Scientist: The target is a RING-type E3 ubiquitin transferase from Aspergillus.

Target sequence: MGDGRPDAKESSEMTIKLECKICMSQLVDTVIIPCGHAVLCQWCADLHIPATKSDPTRPVKKVNCPICRAVVMGKYRIFLT

Starting minibinder: PPISLLKRLKEKLVAFLIKLKEQGREIGPSNPRELAEEFENEFLDTPEEREAFREVFRKNGGKFNIFILVILTYFP

Predicted starting complex, target first:
């Protein structure tokens, strides 16, 4: 209610804020694999989910989804622009 | 569309994203029609699923990248 949205369900029940749940300052564009939660912007995803094995100077760490606590097996970025 | 159909769409959409990641394929603003058609043809099996997909897809401007994010952020 505090976001100024009209009280109409006819516009879209699927209209959701795409703000990153960590920084609240950037748009969500990254999906956690395999749980499917899309809650991170590019920058927060890079900080919290380590780069792929192609970066040998950084060890792979076990990471959990902040929403469902499932083990993160990967991330997938959706390009908005 | 019913919530149960949206949850099924989410599950199938995640499966599609895993396939694309394994293939090294990207989703962006410039390729929405081909990917949307591939998703619908390969992952949606019932008329109800296809109708629910098309309804949400149209409401989000016919852009598959936006559709994905809307669906995947709807269920926390």
């Amino acid at each position: 209610m505090g976001d100024g949205r009209p009280d109409a369900k006819e516009s879209s029940e699927m209209t959701i804020k795409l703000e990153c749940k960590i920084c609240m300052s950037q748009l969500v564009d990254t999906v956690i694999i395999p749980c499917g939660h899309a809650v991170l912007c590019q920058w927060c995803a890079d900080l919290h989910i380590p780069a792929t094995k192609s970066d040998p100077t950084r060890p792979v760490k076990k990471v959990n989804c902040p929403i469902c606590r499932a083990v993160v097996m990967g991330k997938y970025r959706i390009f908005l622009t | 569309p019913p919530i149960s159909l949206l949850k099924r769409l989410k599950e199938k959409l995640v499966a599609f994203l895993i396939k694309l990641k394994e293939q090294g394929r990207e989703i962006g603003p410039s390729n929405p029609r081909e990917l949307a058609e591939e998703f619908e043809n390969e992952f949606l099996d019932t008329p109800e699923e296809r109708e629910a997909f098309r309804e949400v897809f149209r409401k989000n401007g016919g852009k598959f990248n936006i559709f994905i994010l809307v669906i995947l952020t709807y269920f926390p």

All structures and binding changes here are computational predictions rather than experimental observations.

What happens with p.Leu17Ala and p.Ile27Met together?

Colleague: The binder's Leu17, in helix 1, rests against target Val31 and Tyr76. Its loop residue Ile27 touches target Tyr76 and Ile78 and shares a backbone hydrogen bond with Phe79. Predicted binding is far weaker for this mutant, which has no reliable bound arrangement. Lost hydrophobic packing is plausible, but neither mutation can be blamed separately.

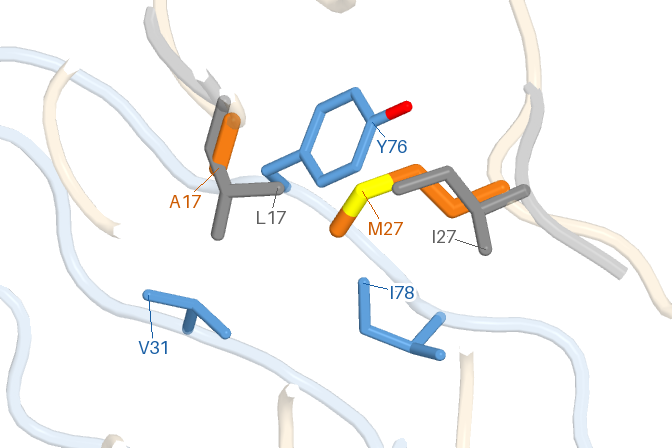
Mutations p.Leu17Ala and p.Ile27Met overlaid on the earlier pose, with old side chains gray, new ones orange, and target Val31, Tyr76 and Ile78 blue. Here and below, any dashes link polar atoms that lie close in one sampled model; the text follows the consensus of the predictions, so the two can differ.

Scientist: What about p.Ile68Met?

Colleague: Ile68, in binder helix 4, lies against target Ile78. Predicted affinity is much lower. Methionine still reaches Ile78, but binder Leu20 loses target Tyr76. A longer, flexible chain may fit this spot less well than branched isoleucine.

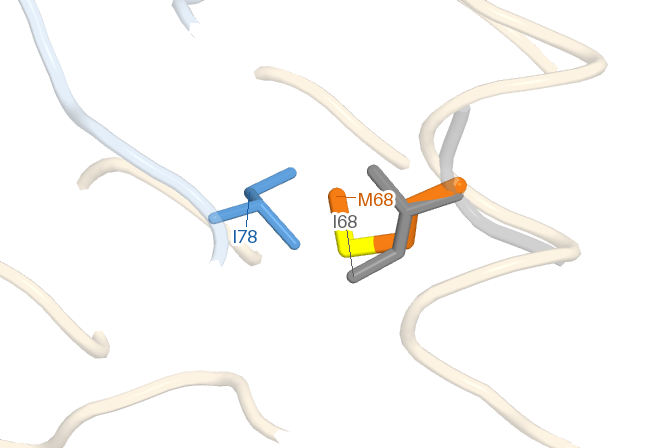
Mutation p.Ile68Met beside target Ile78.

Scientist: And p.Arg25Met?

Colleague: Arg25, in the binder's loop, hydrogen-bonds through its backbone to target Tyr76. Predicted binding is essentially unchanged. Methionine keeps that bond, probably because it needs no particular side chain. The starting sequence remains the working design.

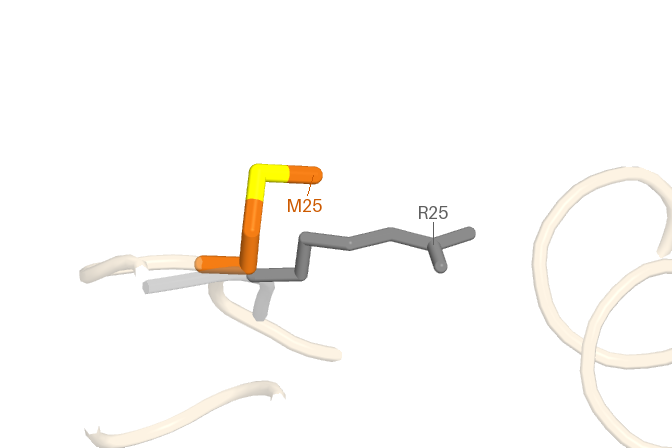
The binder site of p.Arg25Met.

Scientist: How does p.Ile27Gln fare?

Colleague: It replaces the isoleucine touching target Tyr76 and Ile78 and bonded to the Phe79 backbone. Predicted affinity is lower. Glutamine touches Tyr76 and bonds to it through its own backbone, but loses Ile78 and Phe79. Binder Lys21, Arg25 and Glu26 also lose contacts, although Ile18 gains target Pro34. A polar group in this hydrophobic spot seems to unsettle the loop.

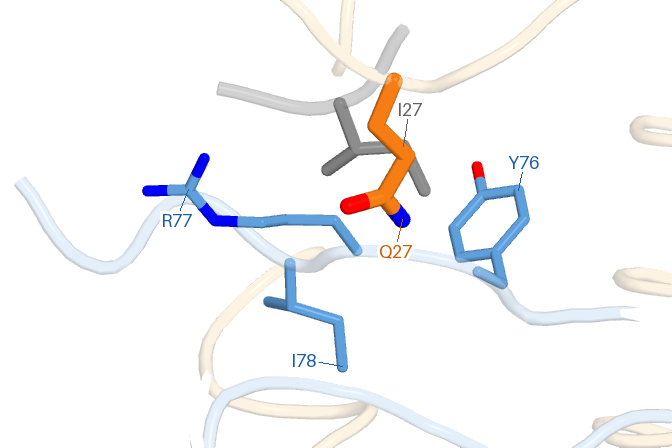
Mutation p.Ile27Gln with target Tyr76, Arg77 and Ile78.

Scientist: What does p.Leu17His do?

Colleague: Here the leucine against target Val31 and Tyr76 changes alone. The mutant has far weaker predicted binding and cannot be placed confidently on the target. Histidine's polar, rigid ring is probably a poor match for that greasy surface.

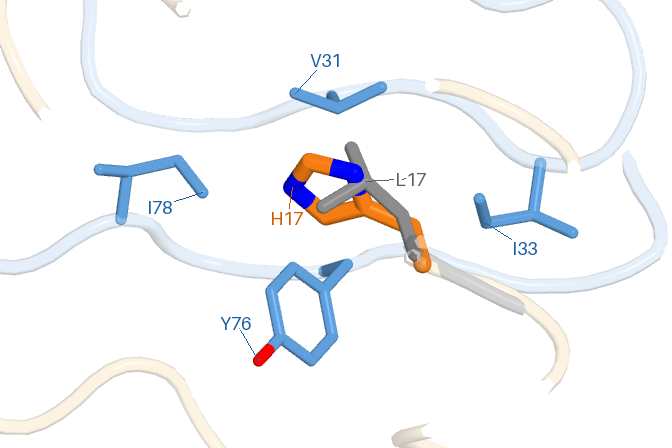
Mutation p.Leu17His superimposed on the earlier pose, with target Val31, Ile33, Tyr76 and Ile78.

Scientist: And p.Ile27Val?

Colleague: This shortens the side chain lying on target Tyr76 and Ile78. Predicted affinity stays about level, so the mutation is not kept. Valine preserves both contacts and the backbone bond to target Phe79, while binder Leu17 gains Ile78. Being branched and hydrophobic apparently lets it stand in for isoleucine.

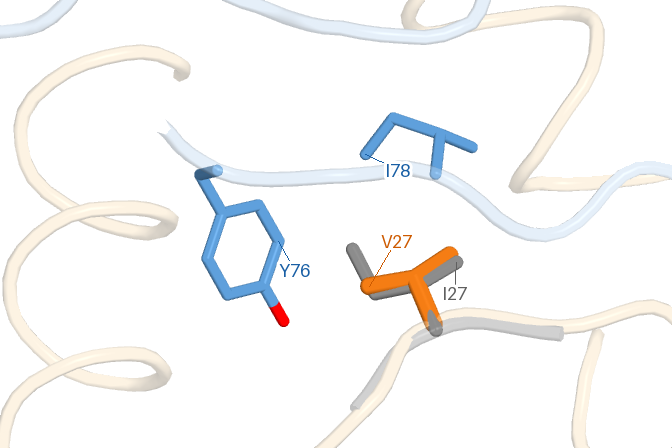
Mutation p.Ile27Val next to target Tyr76 and Ile78.

Scientist: Suppose p.Ile27Val comes with p.Phe75Val?

Colleague: Binder Ile27 has those same partners, while Phe75, in the binder's tail, only grazes target His37. Predicted binding is similar, and neither mutation carries forward. Val27 holds the loop's contacts, and Val75 finds no lasting partner. Binder Thr73 trades packing against target Ala38 for a hydrogen bond to its backbone. The phenyl ring seems to contribute little.

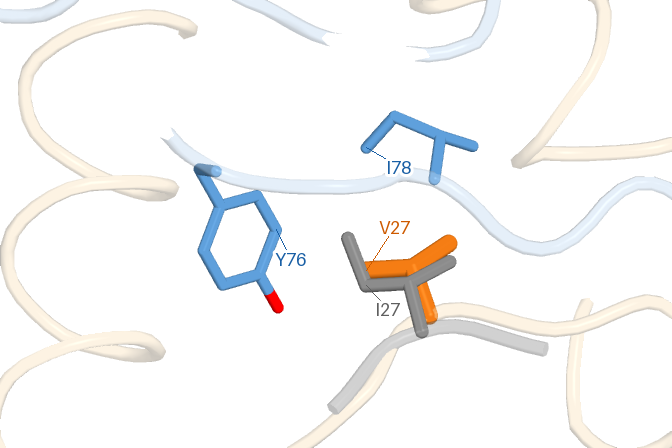
The double mutant's p.Ile27Val with target Tyr76 and Ile78.

Scientist: What about p.Lys21Ala with p.Glu26Gly?

Colleague: Lys21, in binder helix 1, hydrogen-bonds to the backbone of target Lys75 and leans on Tyr76. The binder's loop residue Glu26 touches target Phe79. There is no real change in predicted affinity, so the working design stands. Ala21 retains only the Tyr76 contact, and Gly26 merely brushes that tyrosine. Both charged side chains look dispensable, at least when removed together.

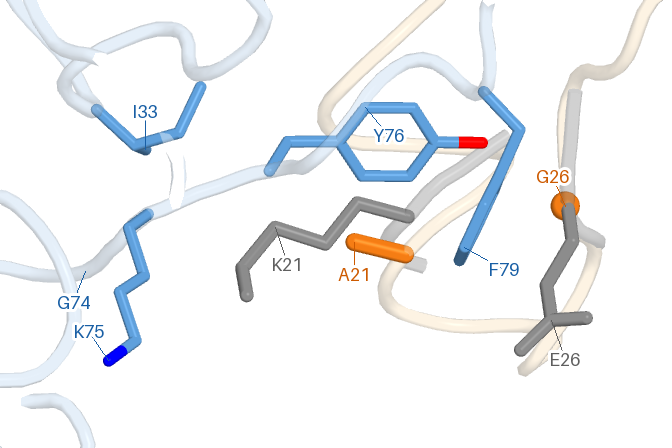
Mutations p.Lys21Ala and p.Glu26Gly with target residues including Lys75, Tyr76 and Phe79.

Scientist: How about p.Leu17Tyr?

Colleague: This again replaces the leucine on target Val31 and Tyr76. Predicted binding is much weaker, and no dependable complex emerges. As with histidine, a ring bearing a polar group probably cannot reproduce leucine's compact, nonpolar fit.

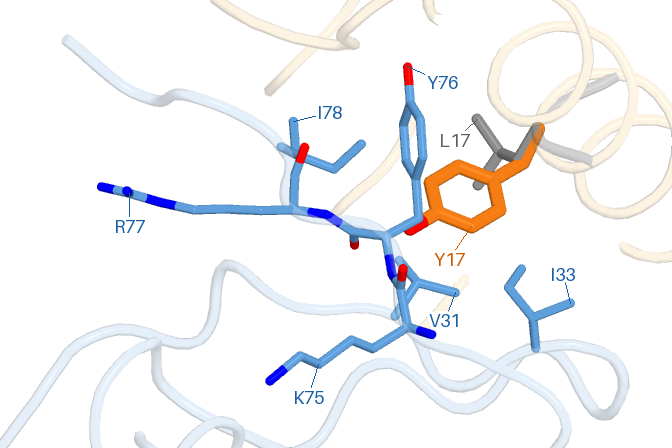
Mutation p.Leu17Tyr overlaid on the earlier pose, near target Val31, Ile33, Tyr76 and Ile78.

Scientist: And p.Ile27Tyr plus p.Tyr74Phe?

Colleague: Binder Ile27 sits on target Tyr76 and Ile78, and Tyr74, in the binder's tail, touches target Met14. The pair gives far lower predicted affinity, with no trustworthy placement. Crowding by tyrosine at position 27 could explain it, but the two effects cannot be separated.

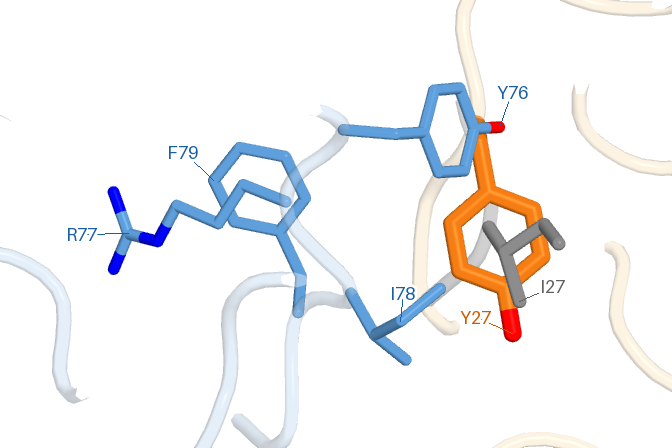
Mutation p.Ile27Tyr superimposed on the earlier pose, with target Tyr76, Arg77, Ile78 and Phe79.

Scientist: What comes of p.Arg25Gln?

Colleague: The arginine's link to target Tyr76 is its backbone hydrogen bond. Predicted binding holds steady, and the mutation is not adopted. Glutamine preserves the bond just as methionine does, again suggesting that the main chain does the work.

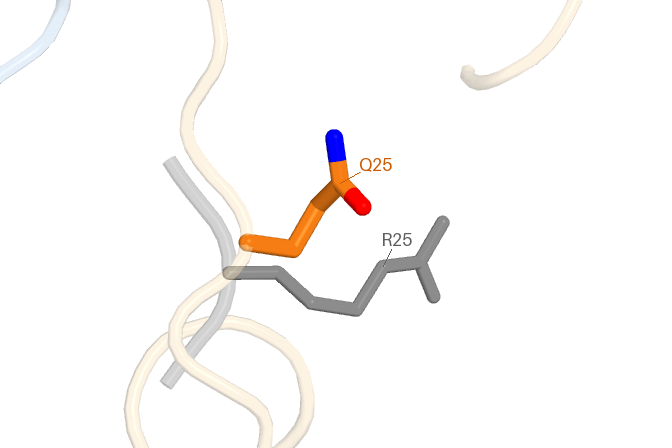
The binder site of p.Arg25Gln.

Scientist: What about p.Leu20Ala with p.Pro47Glu?

Colleague: Leu20, in binder helix 1, touches target Tyr76, while Pro47, in helix 3, has no stable target contact. Predicted affinity is higher, and this mutant becomes the working design. Ala20 still touches Tyr76, and Glu47 has no regular partner. Binder Leu72 gains a backbone-to-backbone hydrogen bond with target Ala38, while binder Pro29 loses target Leu80. Alanine might let the binder settle differently, or replacing proline might steady the helix, but neither mutation is tested alone.

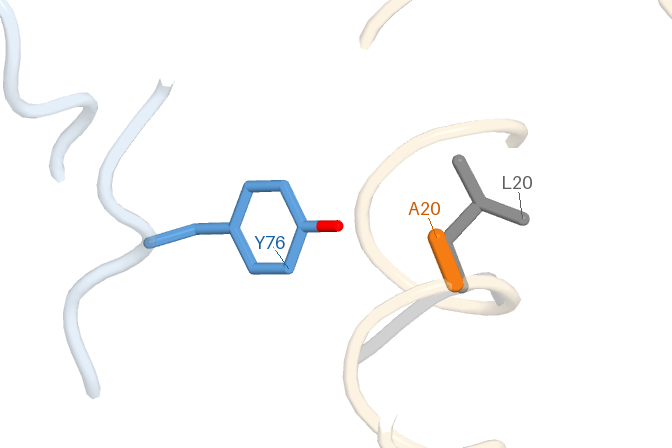
Mutation p.Leu20Ala beside target Tyr76.

Scientist: On that background, what does p.Phe75Lys do?

Colleague: Binder Phe75 makes only glancing contact with target His37. Predicted affinity is about the same, so phenylalanine stays. Lysine, like valine earlier, makes no persistent contact, which suggests a tolerant position at the interface's edge.

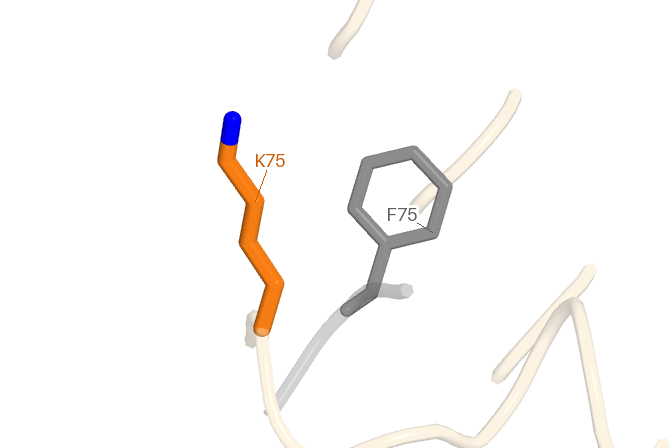
The binder site of p.Phe75Lys.

Scientist: And p.Val56Gly?

Colleague: Val56, in binder helix 3, has no consistent contact with the target. Predicted binding is stronger, so the mutation joins the working design. Glycine has no steady partner either, but relative to the preceding design, binder Ile27 picks up target Ile78 and binder Tyr74 picks up target Lys17. Local contacts do not explain the gain, though the helices might shift against each other.

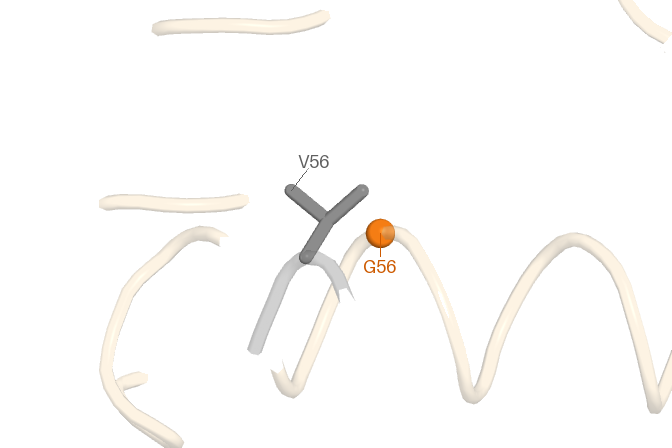
The binder site of p.Val56Gly.

Scientist: How does p.Thr73Asn turn out?

Colleague: In the working design, Thr73 of helix 4 hydrogen-bonds to the backbone of target Ala38. The mutant has higher predicted affinity and is carried forward. Asparagine keeps that bond and also touches target Leu18, while binder Tyr74 lets go of target Lys17. Its longer polar side chain may combine bonding and packing more comfortably.

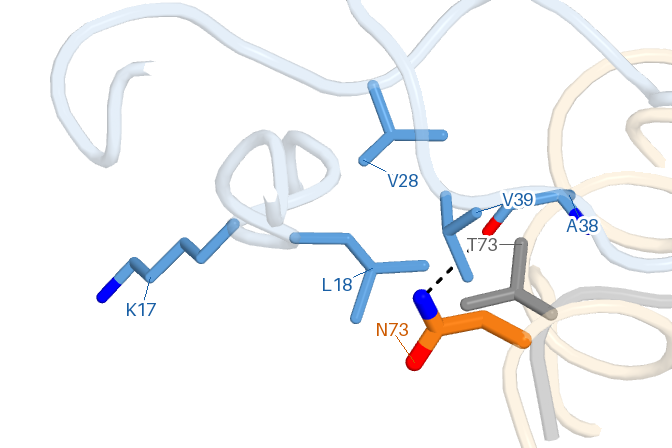
Mutation p.Thr73Asn among target Lys17, Leu18, Val28, Ala38 and Val39.

Scientist: What about p.Gly28Pro?

Colleague: Gly28, in the binder's loop, lightly brushes target Phe79. Predicted binding is far weaker, with no credible bound structure, so glycine stays. Proline restricts the backbone and may prevent neighbouring Ile27 from pairing with the target.

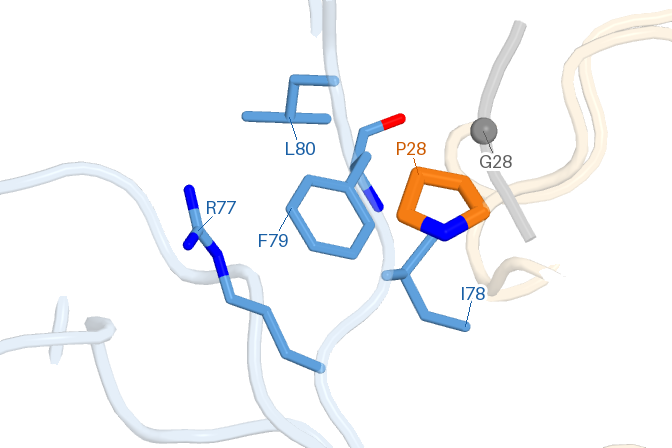
Mutation p.Gly28Pro overlaid on the earlier pose, with target Arg77, Ile78, Phe79 and Leu80.

Scientist: Which design is best overall?

Colleague: The one carrying p.Leu20Ala, p.Pro47Glu, p.Val56Gly and p.Thr73Asn. Its predicted binding is far stronger than the starting design's, and its interface is modelled with confidence.

Final sequence: PPISLLKRLKEKLVAFLIKAKEQGREIGPSNPRELAEEFENEFLDTEEEREAFREGFRKNGGKFNIFILVILNYFP

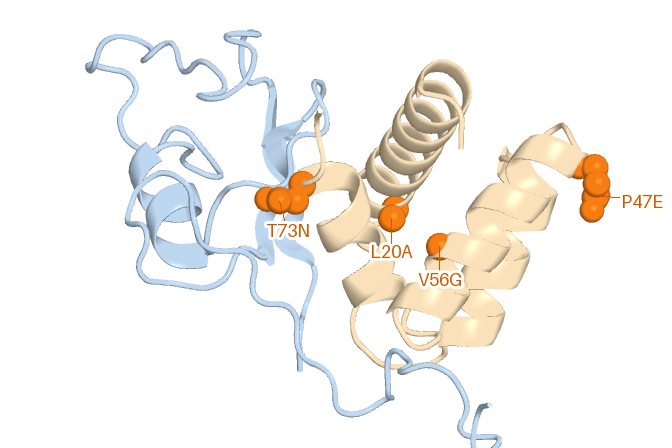
The whole final complex, with the target pale blue, the binder pale orange, and side chains that differ from the start as orange spheres.

Scientist: So what does this target want from a binder?

Colleague: The predictions favor aliphatic side chains over the target's strand residues Val31, Ile33, Tyr76 and Ile78. On the binder, that means leucine at 17, isoleucine or valine at 27, and isoleucine at 68. Binder Ile18, Leu69 and Leu72 extend this cover, and Ile66 and Val70 meet target Ile16, although no mutant tests them.

Around that patch, the favored design hydrogen-bonds to the target's backbone: binder Ile27 and Asn65 to Phe79, and binder Leu72 and Asn73 to Ala38. Asparagine is preferred over threonine at 73. Binder Ala20 and Glu47 help as a pair, and Gly56 seems to help indirectly. Binder positions 25 and 75 tolerate the substitutions tried, as do 21 and 26 together.

The predictions argue against polar rings at binder position 17, glutamine at 27, methionine at 68 and proline at 28. Alanine at 17 and methionine or tyrosine at 27 are also suspect, though that evidence comes only from double mutants.